Q: The target is protein B9Q02_03930 from Candidatus Marsarchaeota group 1.

Target sequence: MLVVLDALHEITEKQGALLVEFARNVVYAKLEGFELKQKPELNAKGLGAFVTISKNGELRGCMGFVRSKLDLVETVRLASLAAAFEDPRFPPLTKDEFSQVKFELTLLGEPRLLSEFELKNPERHIVIGRDGLLIERGLNAGVLLPQVAVEYQLDATRFLDLTCVKAGLPRGCWKSKGTKVYVFSAKIFEEPS

Starting binder sequence: EKKEIEVFEDDDLRVTIERETFPDGWIINRIKIEFEGTVIEMESVMRVKPGGDIDIIDPYIRR

Predicted complex (target, then binder):
Amino acid sequence: MLVVLDALHEITEKQGALLVEFARNVVYAKLEGFELKQKPELNAKGLGAFVTISKNGELRGCMGFVRSKLDLVETVRLASLAAAFEDPRFPPLTKDEFSQVKFELTLLGEPRLLSEFELKNPERHIVIGRDGLLIERGLNAGVLLPQVAVEYQLDATRFLDLTCVKAGLPRGCWKSKGTKVYVFSAKIFEEPS
Amino acid sequence: EKKEIEVFEDDDLRVTIERETFPDGWIINRIKIEFEGTVIEMESVMRVKPGGDIDIIDPYIRR
């Protein structure tokens, strides 16, 4: 069987660690006002990426792209800058904070649209703990990572409902025409403790 | 920036969404879910480009 490999599955732990380090270095370079010339050598394209920055165990910034047509390294660079400096929930990260934060990188495989048929049987087509959900309707969008469903002990229907709410929509909106529901895979890479 | 509030209720679920919209296209939804005596709070952050596309989004539930 010829398998069309998801580029996410080809990202090794070592490559992920280098990308997390790169995300930190991008922020450092911006804070210090210089151009970062070194970057990981990777040819992966088309992966979504989210950078999460925490401080004292609490969220300090989190932003990224569910989809990207860019090189993965460029996607990570943009996500890192957005998380550190553009997240409207927080002021831009400062030099004083930099030694107190921890970086985490989440890479996403290409989202796959679920059909109306599949959504009539969500327990058969959404695998809890494996699949993340993206829901879009008009200008509303929401994403929940696979581990959220495990953490809150959700079945597929409740995972769909919570993702609708994350998108600013009523629960059950995933059943409505005009709502698009996608599944995606994810890998998480954290800085060493 | 402007704020609006929506409330969705059915059976044993109440969801309150406070939406804050900024001129530069950022949107923050602050969400409170009340279900069978349990409260979950989370945020949804995204940016909508001119033309309606969403280019940046937050994937996490805040703890």

A: All structures and outcomes here come from computational prediction, not from experiment.

Q: What happens when the binder takes p.Ile17Leu and p.Ile61Leu?

A: The variant is predicted to bind worse, so the starting design stays. In the binder's second strand, Leu17 lies against target Gly168 as isoleucine did. In its tail, Leu61 keeps target Val148 and Tyr152 but lets go of Leu144, and binder Asp58 loses its salt bridge to target Lys166. Leucine branches farther from the backbone than isoleucine and may fit differently, but neither change is tested alone.

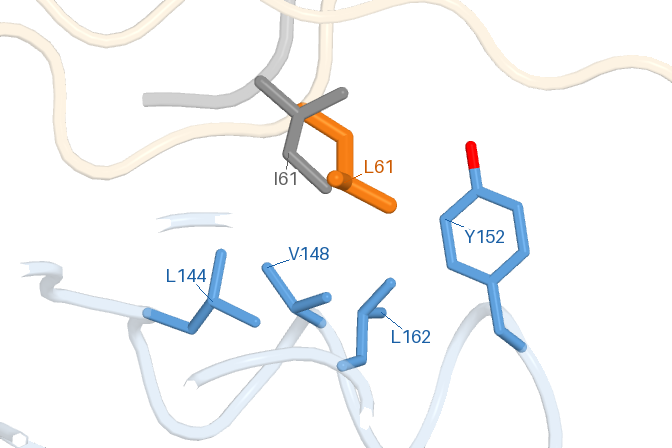
The binder's p.Ile61Leu change with target Leu144, Val148, Tyr152 and Leu162, showing the old side chain in gray, the new one in orange and target residues in blue. Each close-up shows one of several predicted models, with close polar atoms joined by dashes; only those that persist from model to model count as bonds in the text.

Q: What about p.Phe8Leu with p.Tyr60Asp?

A: Computed binding goes down, and both are dropped. Phe8, in the binder's first strand, rests on target Pro170, whereas leucine finds no lasting partner. Tyr60, in the tail, makes a backbone hydrogen bond to target Lys166, while aspartate only grazes Lys166 and Cys62. Losing either aromatic ring could be responsible.

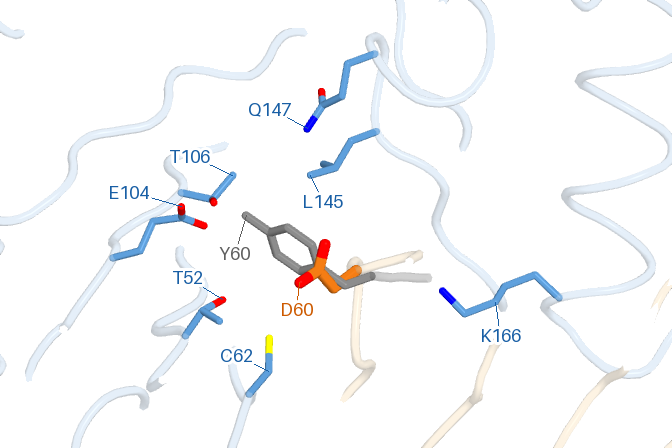
The p.Tyr60Asp change, with target residues including Cys62, Leu145 and Lys166.

Q: How does p.Ile31Ala with p.Arg63Leu fare?

A: It comes out behind in the prediction and is set aside. Ile31, in the binder's third strand, covers Val165 and Lys166 on a target helix, but alanine hardly reaches Val165. At the binder's end, Leu63 settles against target Tyr152, which arginine only brushed. That gain may be too small to repay the lost hydrophobic cover.

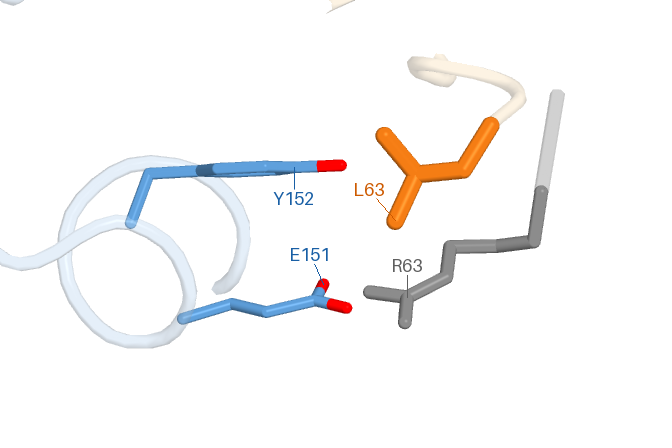
The p.Arg63Leu change beside target Glu151 and Tyr152.

Q: And p.Ile56Val with p.Ile61Val?

A: Predicted binding is about the same, and the starting design remains the best design so far. Ile56, in the binder's fifth strand, lies against target Met63 and Phe65, while valine merely skims Gly64 and Phe65. Val61 retains only target Val148. New contacts elsewhere, including a salt bridge from binder Asp12 to target Arg158, may compensate. Since Leu144 is released here too, that loss alone is unlikely to explain the Leu61 variant's result.

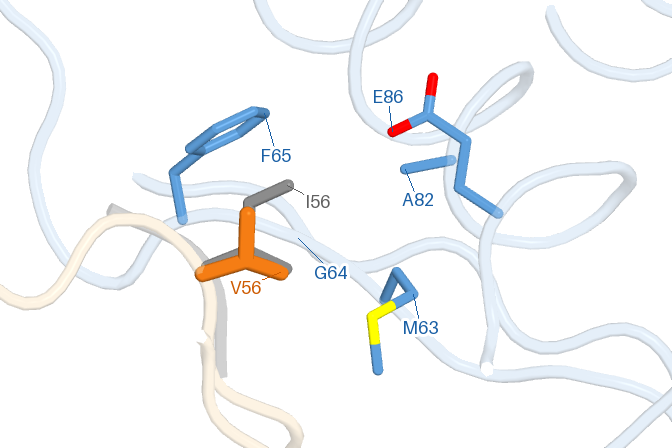
The p.Ile56Val change with target Met63, Gly64, Phe65, Ala82 and Glu86.

Q: What comes of p.Ile28Thr, p.Asp55Tyr and p.Asp58Glu together?

A: The variant falls far behind in the prediction and is discarded. In the starting binder, third-strand Ile28 touches target Pro88, and in the fifth strand Asp55 sits loosely by target Gly64 and Phe65 while Asp58 forms salt bridges with target Arg89 and Lys166. The variant cannot be placed reliably on the target, so its contacts are unknown. Glutamate's extra length might misplace the charge, but either other change could be at fault.

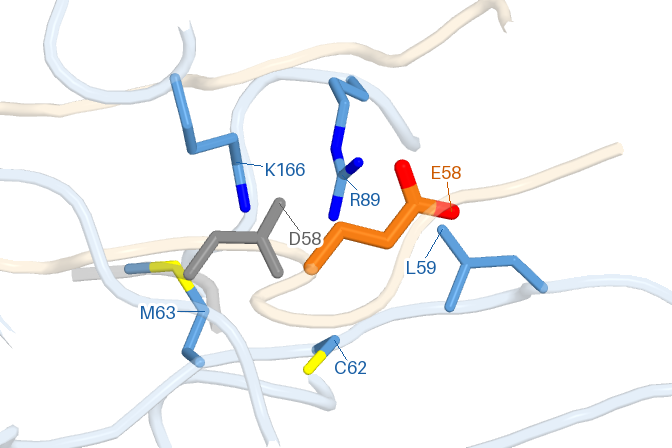
The p.Asp58Glu change, with target residues including Arg89 and Lys166.

Q: What does p.Ile56Met do alone?

A: The modelled interface improves, making this the best design so far. Binder Met56 keeps target Met63 and Phe65 and also reaches Ala82 on a helix. A longer, flexible, nonpolar side chain seems to fill this hydrophobic site more fully. The gain comes despite binder Arg19 losing its hydrogen bond to the backbone of target Gly168.

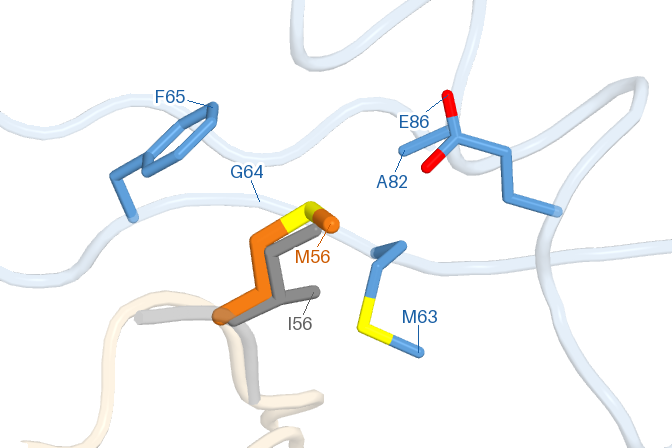
The p.Ile56Met change with target Met63, Gly64, Phe65, Ala82 and Glu86.

Q: With Met56 in place, what about p.Asp58Ala?

A: Computed binding drops sharply, so Asp58 stays. Alanine still touches target Cys62 but cannot form the salt bridges to target Arg89 and Lys166. Binder Glu43 also loses its contacts with those residues. This single change suggests that the carboxylate anchors the binder between the target's positive charges and helps organize nearby contacts.

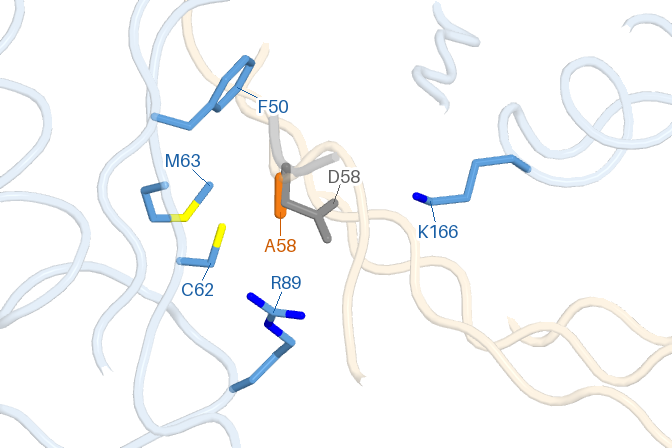
The p.Asp58Ala change, with target residues including Cys62, Arg89 and Lys166.

Q: How about p.Ile28Lys, p.Met46Leu and p.Ile61Tyr?

A: This variant is predicted to bind much worse, and none is kept. Binder Ile28 lies against target Pro88 and Arg89, whereas lysine scarcely meets Arg89 and brings a like charge near it. Position 46, in the binder's fourth strand, stays marginal beside target Leu139. Tyr61 keeps isoleucine's partners and adds target Leu162. Charge repulsion or crowding by the ring is plausible, but the two cannot be separated.

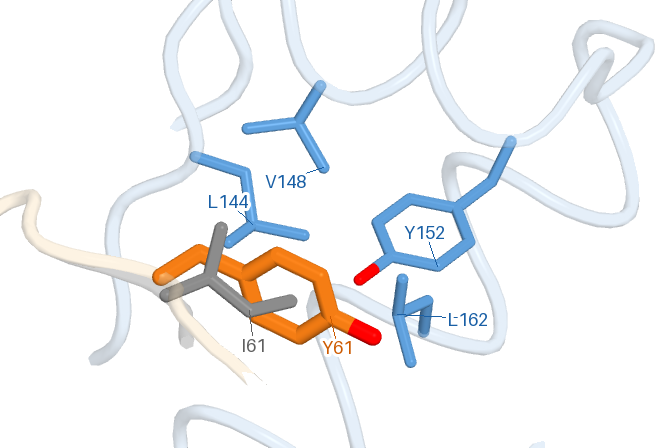
The p.Ile61Tyr change with target Leu144, Val148, Tyr152 and Leu162.

Q: What is the result of p.Leu13Gln with p.Val48Leu?

A: The pair comes out ahead in the prediction, and both join Met56 in the best design so far. Gln13, in the binder's second strand, lies along target Arg171 as leucine did, and its polar amide may suit that charged neighbor. Leu48, in the fourth strand, makes real contact with target Leu139, which the shorter valine only grazed. Binder Arg63 also gains a salt bridge to target Glu151. Either change could supply the benefit.

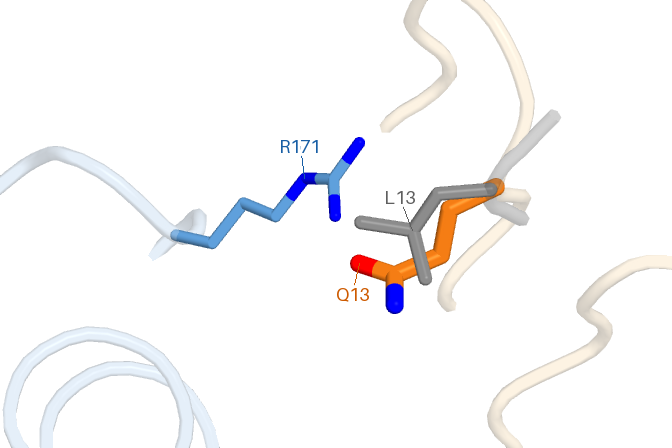
The p.Leu13Gln change beside target Arg171.

Q: And adding p.Ile33His, p.Ile40Leu and p.Met46Ile?

A: Computed binding goes up, so all three are carried forward. His33, in the binder's third strand, keeps target Val165 and adds Arg171. In the fourth strand, Leu40 brushes target Leu162 where isoleucine had no stable contact, and Ile46 trades methionine's hold on target Asn140 and Ala141 for light touches on Leu139 and Ala141. Binder Gln13 now hydrogen bonds to the backbone of target Arg171, although binder Asp10 and Asp12 lose their salt bridges to it. A closer fit around that target loop may explain the gain, with no one change isolated.

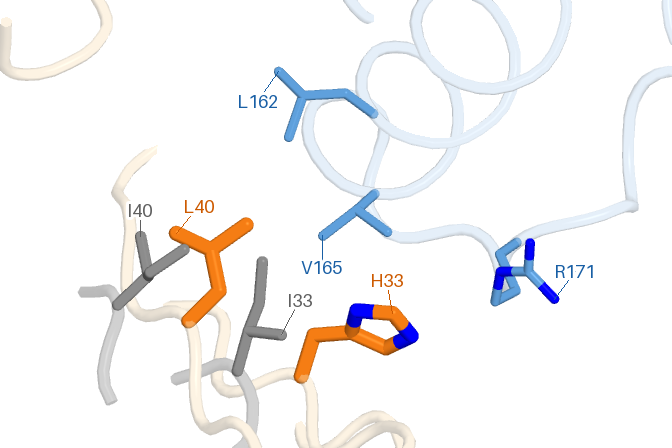
The p.Ile33His and p.Ile40Leu changes with target Leu162, Val165 and Arg171.

Q: What does p.Val45Tyr do?

A: The modelled interface deteriorates badly, and valine is retained. In the binder's fourth strand, both side chains meet target Met63, Pro88 and Arg89. With tyrosine, however, binder Phe22 and Ile28 lose target Pro88, and contacts shift in the tail. The ring probably takes up too much room and displaces its neighbors.

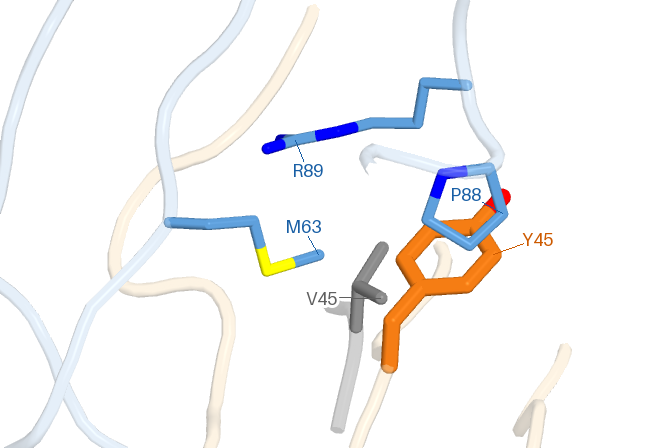
The p.Val45Tyr change with target Met63, Pro88 and Arg89.

Q: And p.Arg62Gln?

A: Computed binding is essentially unchanged, and the best design so far keeps arginine. This binder tail position loses its salt bridge to target Glu58 but preserves its backbone hydrogen bond to target Tyr152. The salt bridge appears to add little, as is common for ion pairs that compete with water.

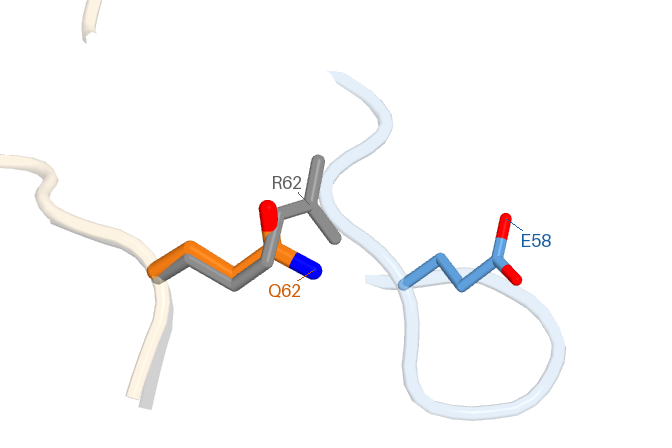
The p.Arg62Gln change beside target Glu58.

Q: How do p.Met56Tyr and p.Arg63Gly fare together?

A: They are predicted to impair binding severely and are left out. Binder Tyr56 meets target Met63, Phe65 and Ala82 but loses methionine's contact with Gly64. Binder Gly63 gives up arginine's faint contact with target Glu151 and Tyr152, and neighboring Arg62 loses both its salt bridge and its backbone hydrogen bond. A rigid ring may fit poorly, glycine may loosen the tail, or both.

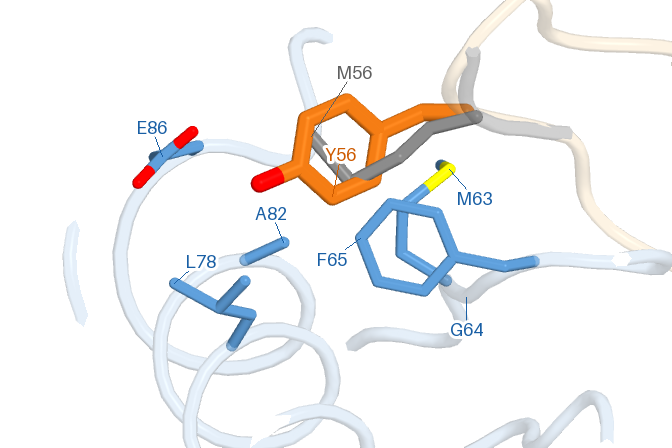
The p.Met56Tyr change, with target residues including Met63, Gly64, Phe65 and Ala82.

Q: What about p.Met42Gly with p.Asp55Ala?

A: Predicted binding is far worse, so neither is adopted. Met42, in the binder's fourth strand, covers target Val165 and Lys166, and glycine leaves them bare. Binder Ile31 loses the same residues, and binder Ser44 loses its hydrogen bond to the Lys166 backbone. Binder Ala55 sits closer to target Phe65 than aspartate did. Glycine is the likelier cause, since it removes hydrophobic bulk and tends to destabilize strands, but it is not tested alone.

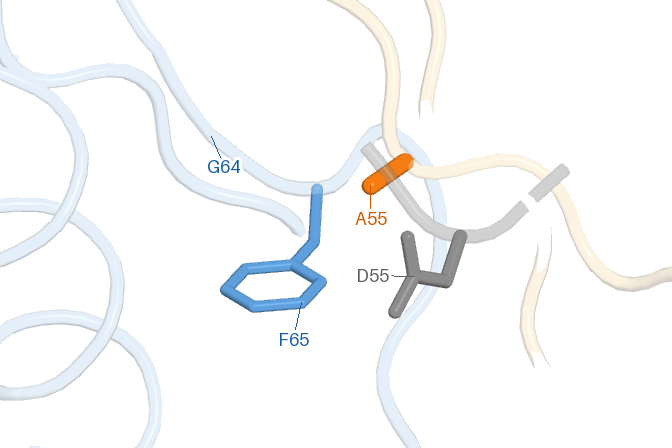
The p.Asp55Ala change beside target Gly64 and Phe65.

Q: What happens with p.Ile31Trp, p.Asp58Asn and p.Tyr60Ile?

A: The variant lands far behind in the prediction and is not kept. Binder Trp31 moves off target Val165 and Lys166 to lie on Ala167 and Gly168. Binder Asn58 touches target Arg89 but, being neutral, forms no salt bridges. Binder Ile60 keeps target Cys62 and the backbone hydrogen bond to Lys166 while losing Leu59. The missing charge echoes p.Asp58Ala, though tryptophan's bulk may also contribute.

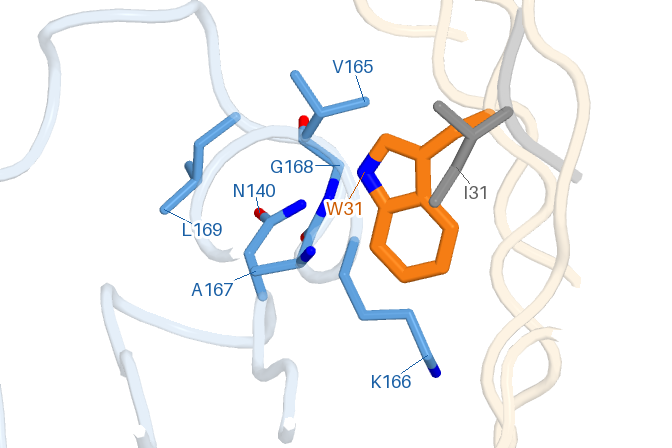
The p.Ile31Trp change, with target residues including Val165, Lys166, Ala167 and Gly168.

Q: And p.Ile17Asp, p.Glu43Ala and p.Met56Glu?

A: Computed binding falls steeply, and all three are dropped. Binder Asp17 only skims target Gly168, where isoleucine sat firmly. Ala43, in the binder's fourth strand, loses glutamate's contact with target Arg89 and its backbone hydrogen bond to Lys166. Binder Glu56 no longer reaches target Ala82, and neighboring Ile57 loses its backbone hydrogen bond to target Gly64. Burying charge in nonpolar sites is probably costly, though the blame cannot be divided.

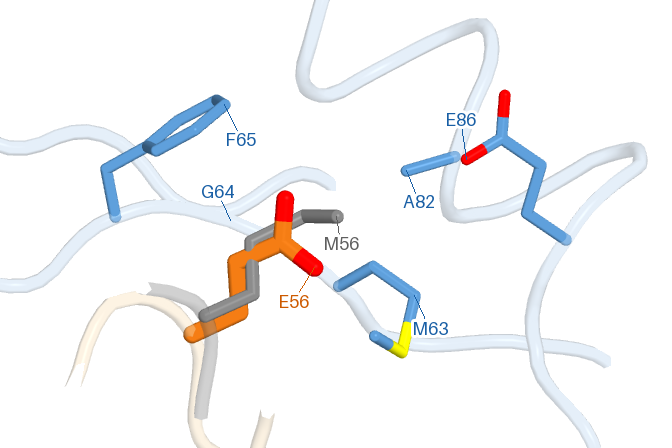
The p.Met56Glu change with target Met63, Gly64, Phe65, Ala82 and Glu86.

Q: How does p.Ile57Val with p.Ile61Pro turn out?

A: The modelled interface deteriorates greatly, so both isoleucines stay. Val57, in the binder's fifth strand, keeps target Phe50, Val143 and the backbone bond to Gly64, but loses Ala141 and Gly142. Binder Pro61 keeps target Leu144, Val148 and Tyr152 but loses Leu162. Valine may underfill its site, and proline may constrain the tail awkwardly.

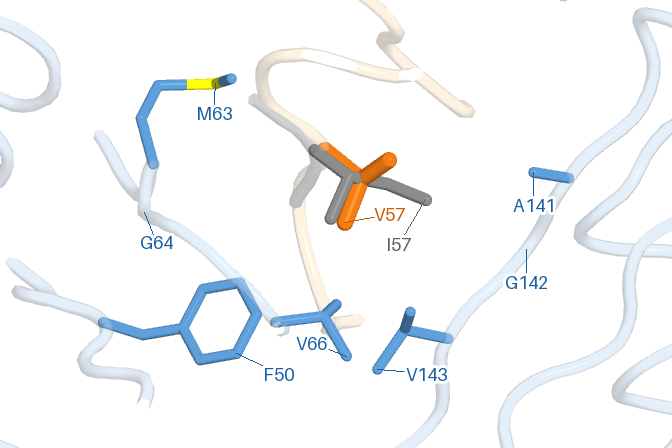
The p.Ile57Val change, with target residues including Phe50, Gly64, Ala141, Gly142 and Val143.

Q: Which design is best overall?

A: It carries p.Leu13Gln, p.Ile33His, p.Ile40Leu, p.Met46Ile, p.Val48Leu and p.Ile56Met. It is predicted to bind far better than the starting design, with a confidently modelled interface.

Final binder sequence: EKKEIEVFEDDDQRVTIERETFPDGWIINRIKHEFEGTVLEMESVIRLKPGGDIDMIDPYIRR

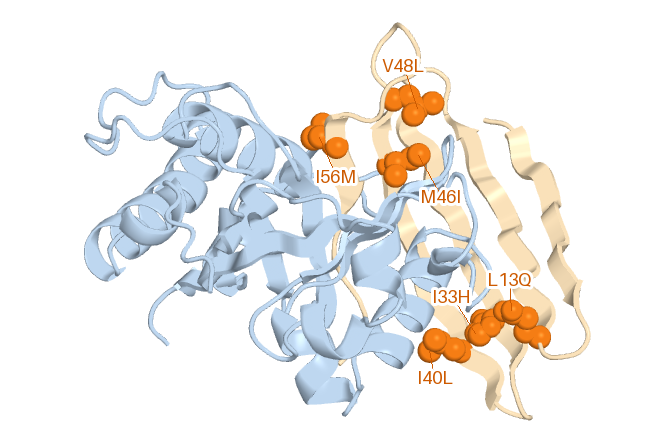
The whole final complex, with the target in pale blue, the binder in pale orange and side chains that differ from the start as orange spheres.

Q: What does this target want from a binder?

A: The predictions favor a fifth strand held against the target, with flexible, nonpolar Met56 reaching target Ala82, Ile57 bonded to the backbone of target Gly64, and negatively charged Asp58 between target Arg89 and Lys166. They also favor a compact valine at binder position 45. Single changes support the choices at 45, 56 and 58 most directly.

Combined changes suggest keeping hydrophobic binder Ile31 and Met42 over target Val165 and Lys166, Ile28 by target Pro88, and a modest aliphatic residue at 61 by target Val148. Polar Gln13 and His33 appear to suit target Arg171, and Leu48 may help at target Leu139, while the charge on binder Arg62 seems dispensable.

The predictions argue against removing the charge at binder position 58 or placing a large ring at 45. Less certainly, they disfavor charges at 17, 28 and 56, bulky aromatics at 31, 56 and 61, proline at 61, and stripping down the side chains at 31 and 42.